# Side-chain swaps in a minibinder against an archaeal UspA domain

The binder covers a largely helical surface of a UspA domain-containing protein from unclassified Candidatus Altiarchaeales, where exposed nonpolar side chains lie between charged ones. Every structure and binding outcome described here is computed, not measured.

Target sequence: MAINTIICATKGSKGCKIAEDKAIEIAKENNSKLIFLYVIDTKFMEKARGGGGWAKDDAVSGLKNIGGVIIDIAKEKAIEMGMSPDDVLTEERNGDIASQIKNSAEEHNADLVVIGHPESDAGFLERHLISKEGTESFVKRLKEKIGCEVMIV

Starting binder, 74 residues: NAVDAIIDILKIYAEENDPLRLALEALEAVKKIKDPEEALKEANEYIDKNVKDEEDKKILKRIAEKFIEELKKQ

Initially, the binder's first helix lies over target Phe44, Trp54 and the stretch from Asp58 to Ile66. Its fourth helix covers target Ile66, Val69 and Ile73, with salt bridges nearby. In each round, a script makes one or more swaps in the parent, the best design so far.

## Round 1: A5I and E55D

Binder Ala5 sits against target Trp54, Asp58 and Ala59, while binder Glu55 touches target Lys17 and pairs with Lys77. With A5I and E55D, the design is a poorer predicted binder, and the parent stays. The variant cannot be placed reliably on the target, so crowding by isoleucine and the shorter reach of aspartate are only possible explanations.

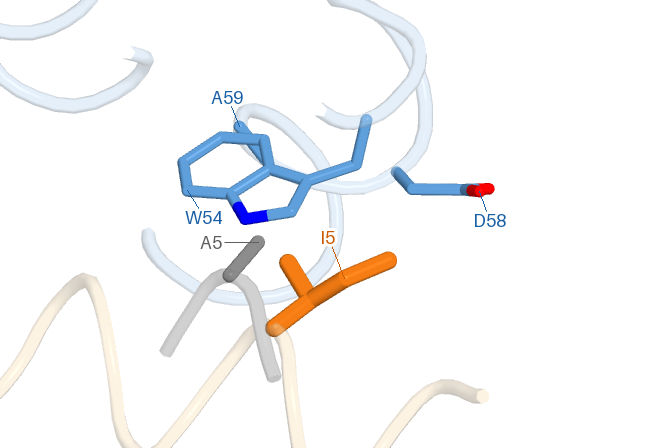
A5I beside target Trp54, Asp58 and Ala59, with the old side chain gray, the new one orange and target residues blue. These views use one predicted model apiece and draw its polar contacts as dashes; some don't hold up in repeat predictions, and the text doesn't count them.

## Round 2: N1G, A2Y, Y13M and L20Y

At the binder's N terminus, Asn1 grazes target Gly53, Trp54 and Asp58, and Ala2 touches that same aspartate. Binder Tyr13 rests on target Phe44, while Leu20, in the second helix, has no steady partner. Together the swaps are predicted to improve binding, and all four are carried forward.

Gly1 makes a backbone hydrogen bond with target Gly53, and Tyr2 lies along target Asp58, Ser61 and Gly62 while bonding to Asn65. Met13 only brushes target Tyr38, and Tyr20 bonds to the backbone of target Lys11. The added hydrogen bonds may explain the gain, though no swap is isolated.

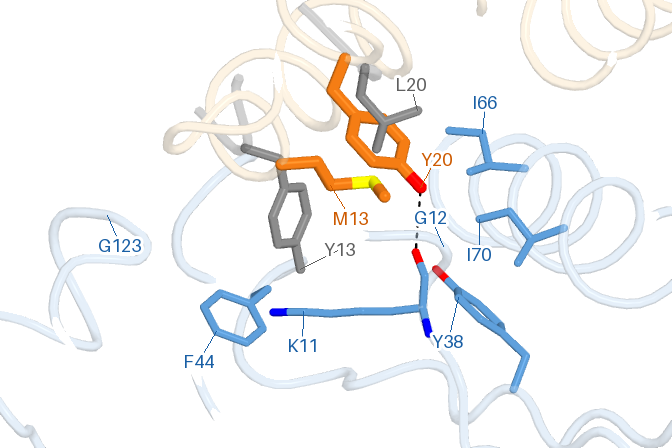
Y13M and L20Y with target Lys11, Tyr38, Phe44 and Ile66.

## Round 3: P19L

P19L replaces a proline in the binder's second helix that makes no lasting target contact. Predicted affinity increases greatly, and this variant becomes the parent. Leu19 nestles against target Gly12 and Ile70. Glycine leaves room for a neighboring side chain, so leucine probably fills space between the target's loop and helix and buries nonpolar surface.

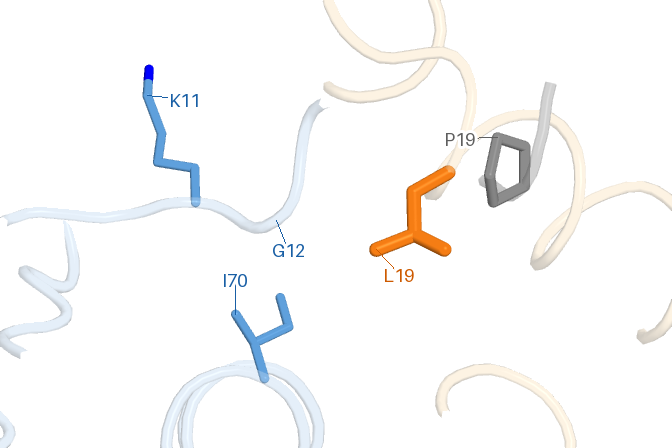
P19L with target Lys11, Gly12 and Ile70.

## Round 4: F67L

In this parent, Phe67 of the fourth helix has no steady hold on the target. F67L leaves the modelled interaction about the same and is not kept. Leu67 merely skims target Asn65, suggesting a peripheral position.

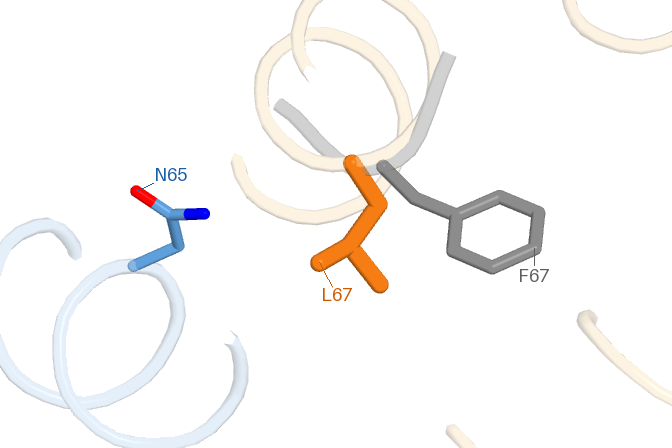
F67L beside target Asn65.

## Round 5: E15A, N17H, Y20F and I63H

Binder Glu15 currently lacks a stable partner. Binder Asn17 and Tyr20 both bond to the backbone of target Lys11, and Tyr20 also bonds to target Tyr38 and touches Ile66 and Ile70. Binder Ile63 covers target Ile66 and Val69. The combination is predicted to destabilize the complex and is dropped.

His17 and Phe20 still touch the target but lose those hydrogen bonds. His63 meets target Asn65 and Ile66, leaving Val69, and Ala15 grazes target Phe124. Either the lost bonds or a polar ring on a nonpolar patch could be responsible.

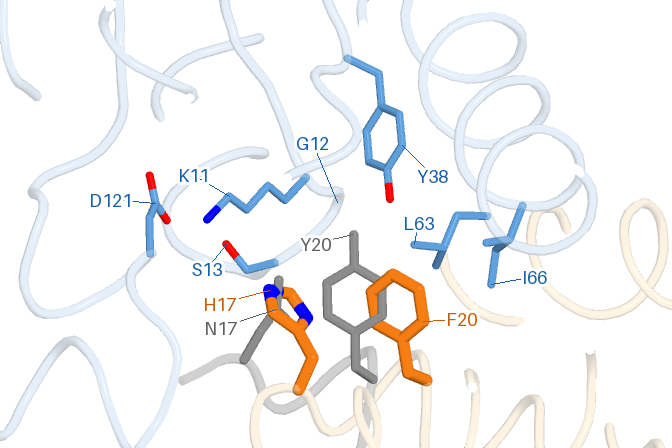
Y20F and N17H with target Lys11, Ser13, Tyr38 and Ile66.

## Round 6: I59N

Binder Ile59 lies against target Val69 and Ile73. After I59N, predicted affinity is essentially unchanged, so the parent stays. Asn59 reaches the same two residues, which suggests that a polar side chain of similar size can serve here.

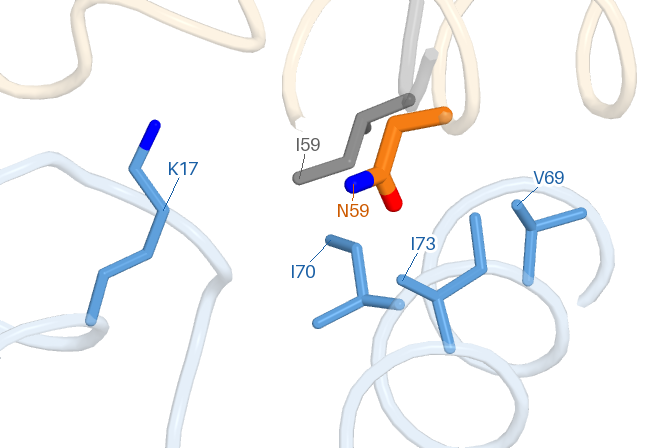
I59N with target Lys17, Val69, Ile70 and Ile73.

## Round 7: Y2W and Y20R

Binder Tyr2 spans target Asp58, Ser61 and Gly62 and bonds to Asn65, while binder Tyr20 links target Lys11 and Tyr38 and covers Ile66 and Ile70. The modelled interaction gets much weaker, and both swaps are discarded.

Trp2 lacks the bond to target Asn65. Arg20 still bonds to target Tyr38, but gives up the nonpolar packing and brings a positive charge near target Lys11. Repulsion and lost contacts plausibly add up, in unknown proportions.

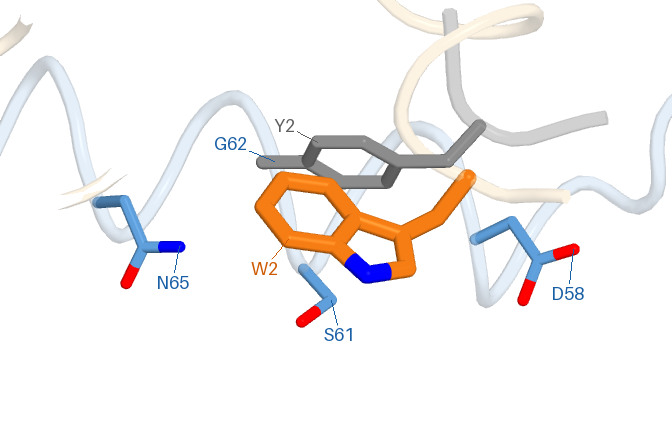
Y2W with target Asp58, Ser61, Gly62 and Asn65.

## Round 8: R62H and E70Y

Binder Arg62 lies across target Val69 and Ile73 and forms a salt bridge with Glu76. Binder Glu70 hardly reaches target Ser61 and Asn65. This pair of swaps is predicted to impair binding and is not retained.

His62 preserves the packing without the salt bridge, and Tyr70 rests on target Ser61. Since histidine is shorter than arginine and mostly neutral, the lost charge pair is a likely cause, although the tyrosine may contribute.

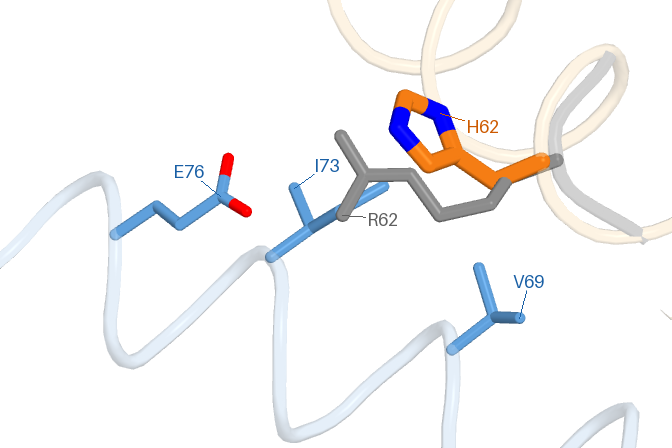
R62H with target Val69, Ile73 and Glu76.

## Round 9: E70A

E70A trims the binder glutamate that skims target Ser61 and Asn65. The result is an equally good predicted binder, and the parent stands. Ala70 has only a glancing contact with target Asn65, so the carboxylate appears dispensable.

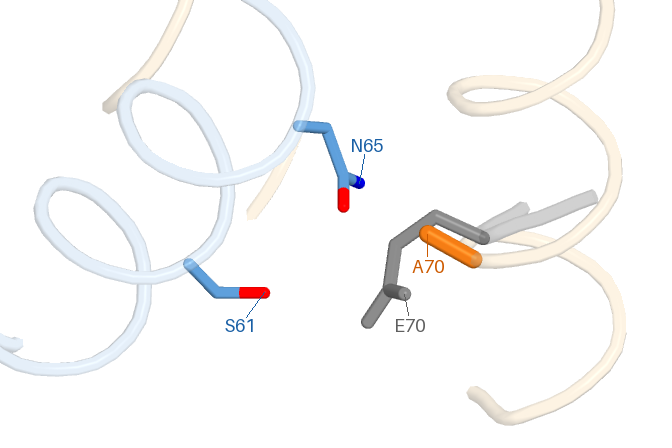
E70A with target Ser61 and Asn65.

## Round 10: D4F and I63V

Binder Asp4 brushes target Trp54, and binder Ile63 sits on target Ile66 and Val69. Predicted binding holds level with D4F and I63V, and neither is kept. Phe4 finds no consistent partner, while Val63 retains both contacts, probably because it shares isoleucine's branched, nonpolar character.

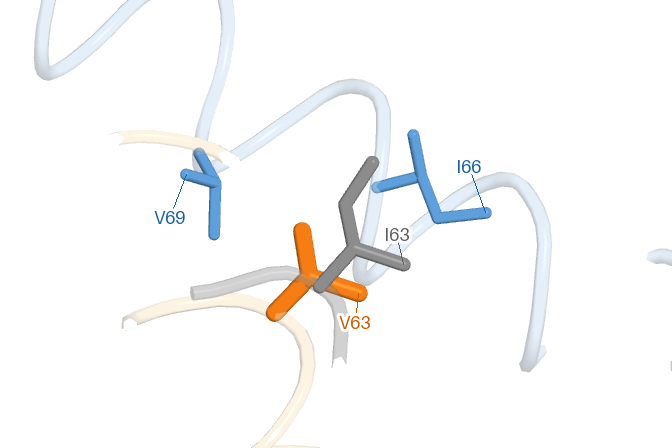
I63V with target Ile66 and Val69.

## Round 11: E15Q and E16G

At the end of the binder's first helix, Glu15 has no steady contact and Glu16 lightly touches target Glu119 and Phe124. The swaps are predicted to stabilize the complex, giving a new parent.

Gln15 hydrogen-bonds to target Arg127, and Gly16 grazes target Asp121. Elsewhere, binder Ile9 and Leu10 gain packing with target Met45 and Ile66, respectively, and binder Asp18 bonds to the backbone of target Lys14. Removing two negative charges near an acidic target loop may help this region settle.

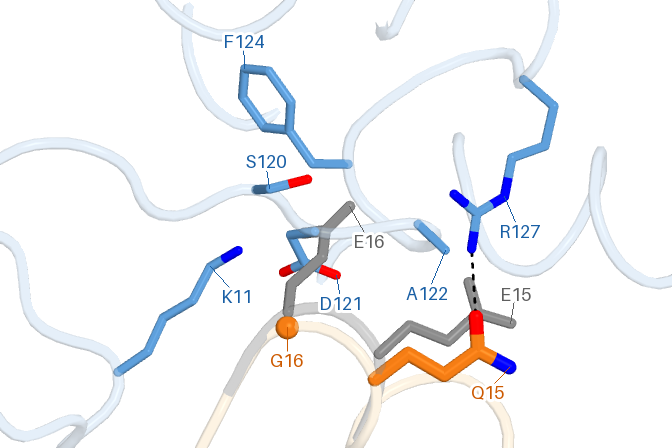
E16G and E15Q with target Asp121, Phe124 and Arg127.

## Round 12: E70Q

Binder Glu70 now has just a faint contact with target Asn65. E70Q makes little difference to predicted affinity and is set aside. Gln70 stays at the fringe of target Ser61 and Asn65, again suggesting that charge matters little here.

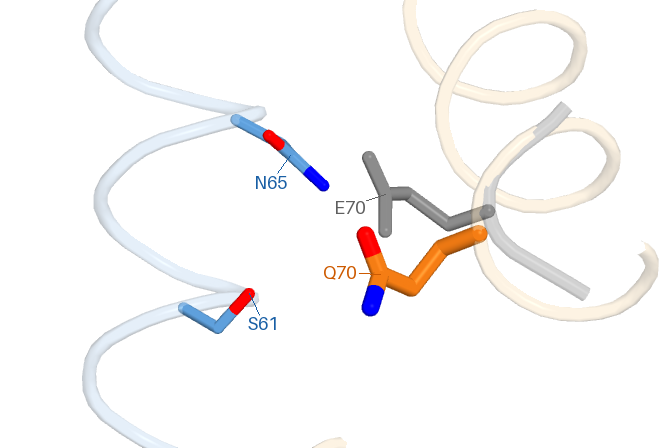
E70Q with target Ser61 and Asn65.

## Round 13: I9V and E69D

Binder Ile9 sits among target Met45, Trp54, Ala59 and Leu63, whereas binder Glu69 has no regular partner. Shortening both leaves the modelled complex about as stable, and the parent remains. Val9 loses target Trp54 but keeps the other three, and Asp69 stays unengaged. A new contact between binder Met13 and target Met45 may compensate.

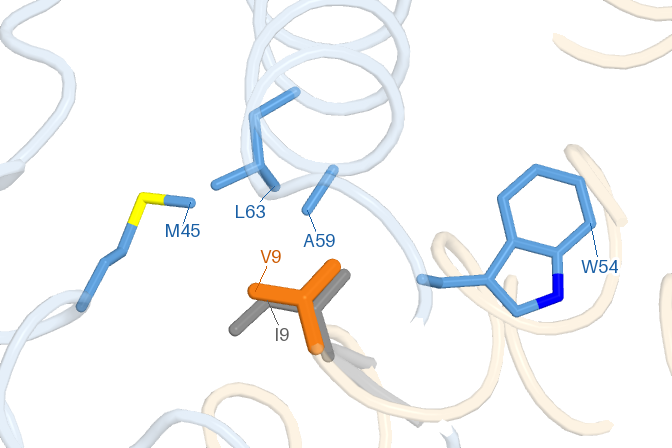
I9V with target Met45, Trp54, Ala59 and Leu63.

## Round 14: K73A

Lys73, near the binder's C terminus, makes no persistent target contact. K73A is predicted neither to improve nor to impair binding and is not adopted. Alanine is equally unengaged, as expected outside the interface.

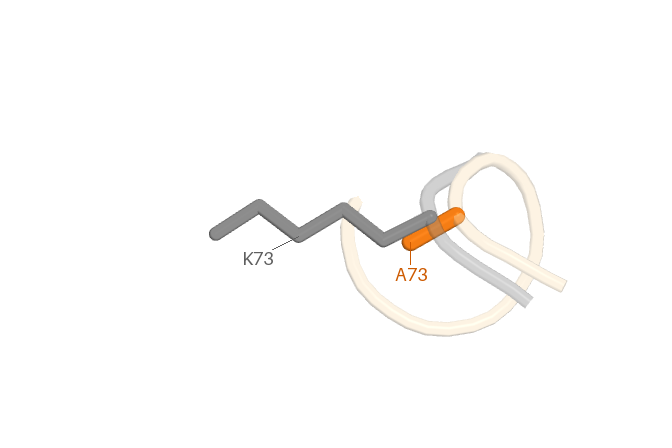
K73A, with no target residue near enough to draw.

## Round 15: I6Y, D18S, L19A and I63R

Binder Ile6 touches target Gly62, and binder Asp18 contacts target Ser13 and the Lys14 backbone. Binder Leu19 meets target Gly12 and Ile70, while binder Ile63 covers target Ile66 and Val69. The variant is a far poorer predicted binder and is rejected.

The binder shifts on the target, and neither Ser18 nor Ala19 holds a contact. Tyr6 spreads over target Gly62, Asn65 and Ile66, while Arg63 makes hydrogen bonds involving the backbone and lies on target Ile66, Val69 and Ile70. Given round 3, losing Leu19 probably matters, but added bulk and a charge on the nonpolar patch may also be costly.

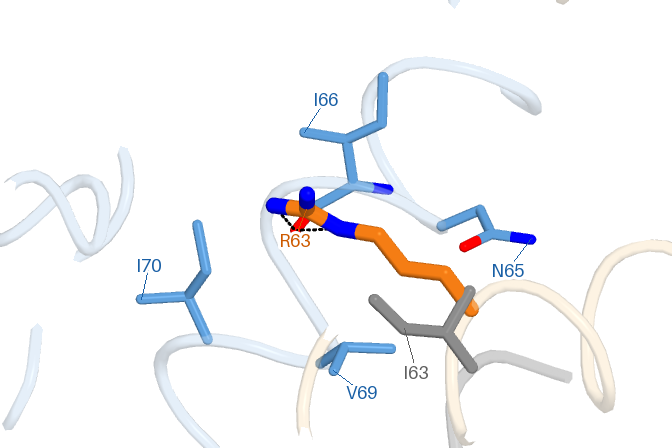
I63R with target Asn65, Ile66, Val69 and Ile70.

## Round 16: Q15K, G16D, Y20H and E54P

Binder Gln15 bonds to target Arg127, and Gly16 skims target Asp121. Binder Tyr20 bonds to target Tyr38 and touches Ile66, while binder Glu54 has no steady partner. The modelled interaction is about as strong as before, so the parent stays.

Lys15 and Pro54 make no lasting contacts, but Asp16 forms a salt bridge with target Arg127, perhaps replacing the lost glutamine bond. His20 leans on target Lys11 and keeps the Tyr38 bond, so another hydrogen-bonding ring seems acceptable.

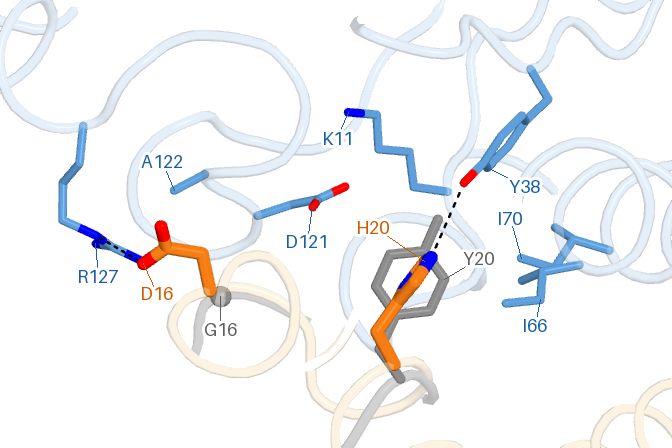
Y20H and G16D with target Lys11, Tyr38, Ala122 and Arg127.

## Round 17: D8N and E70Q

Binder Asp8 has no stable contact in this parent, and Glu70 grazes target Asn65. Predicted affinity scarcely moves, and the swaps are not kept. Asn8 now rests on target Trp54, apparently to little effect, and Gln70 remains marginal.

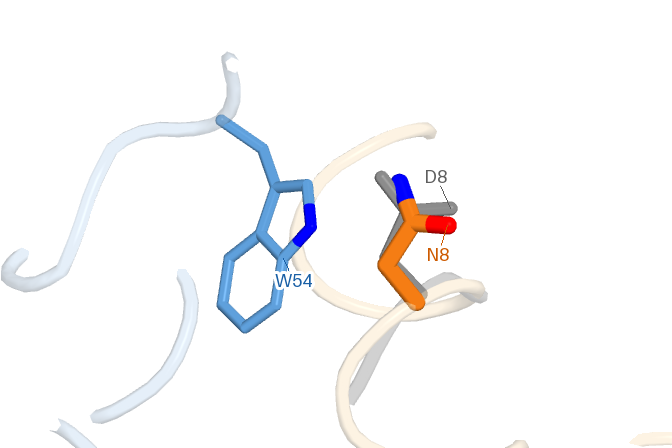
D8N beside target Trp54.

## The resulting design and what the target favors

The best design is the parent from round 11, carrying N1G, A2Y, Y13M, E15Q, E16G, P19L and L20Y. It is a far better predicted binder than the starting design, and its interface is modelled with confidence.

Final sequence: GYVDAIIDILKIMAQGNDLYRLALEALEAVKKIKDPEEALKEANEYIDKNVKDEEDKKILKRIAEKFIEELKKQ

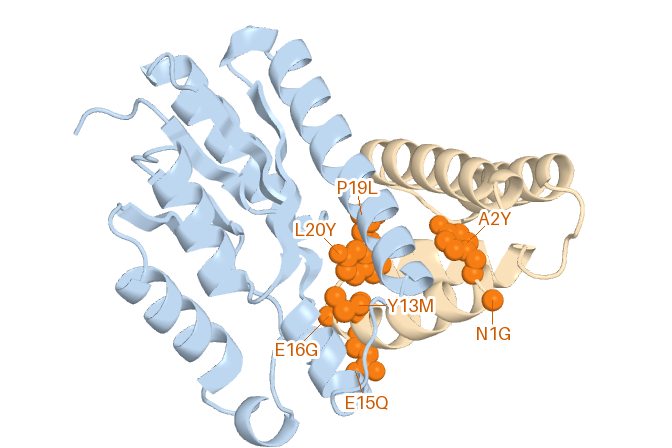
The final complex, with the target pale blue, the binder pale orange and side chains that differ from the start as orange spheres.

The predictions favor a nonpolar core, with binder Ile9 against target Met45, Ala59 and Leu63, and binder Ile63 against target Ile66 and Val69. Valine appears tolerated at either position. The clearest preference is for leucine at binder position 19, against target Gly12 and Ile70, the only gain traced to a single swap.

Around this core, the evidence comes from combined swaps and is less certain. It favors a hydrogen-bonding ring at binder position 20 for target Tyr38, tyrosine at 2 for target Asn65, arginine at 62 for target Glu76, and a polar partner at 15 or 16 for target Arg127. Single swaps at binder positions 59, 67, 70 and 73 change predicted binding little.

With the same caution, the predictions argue against a small residue at binder position 19, arginine or phenylalanine at 20, and histidine or arginine at 63, where the target offers a nonpolar surface.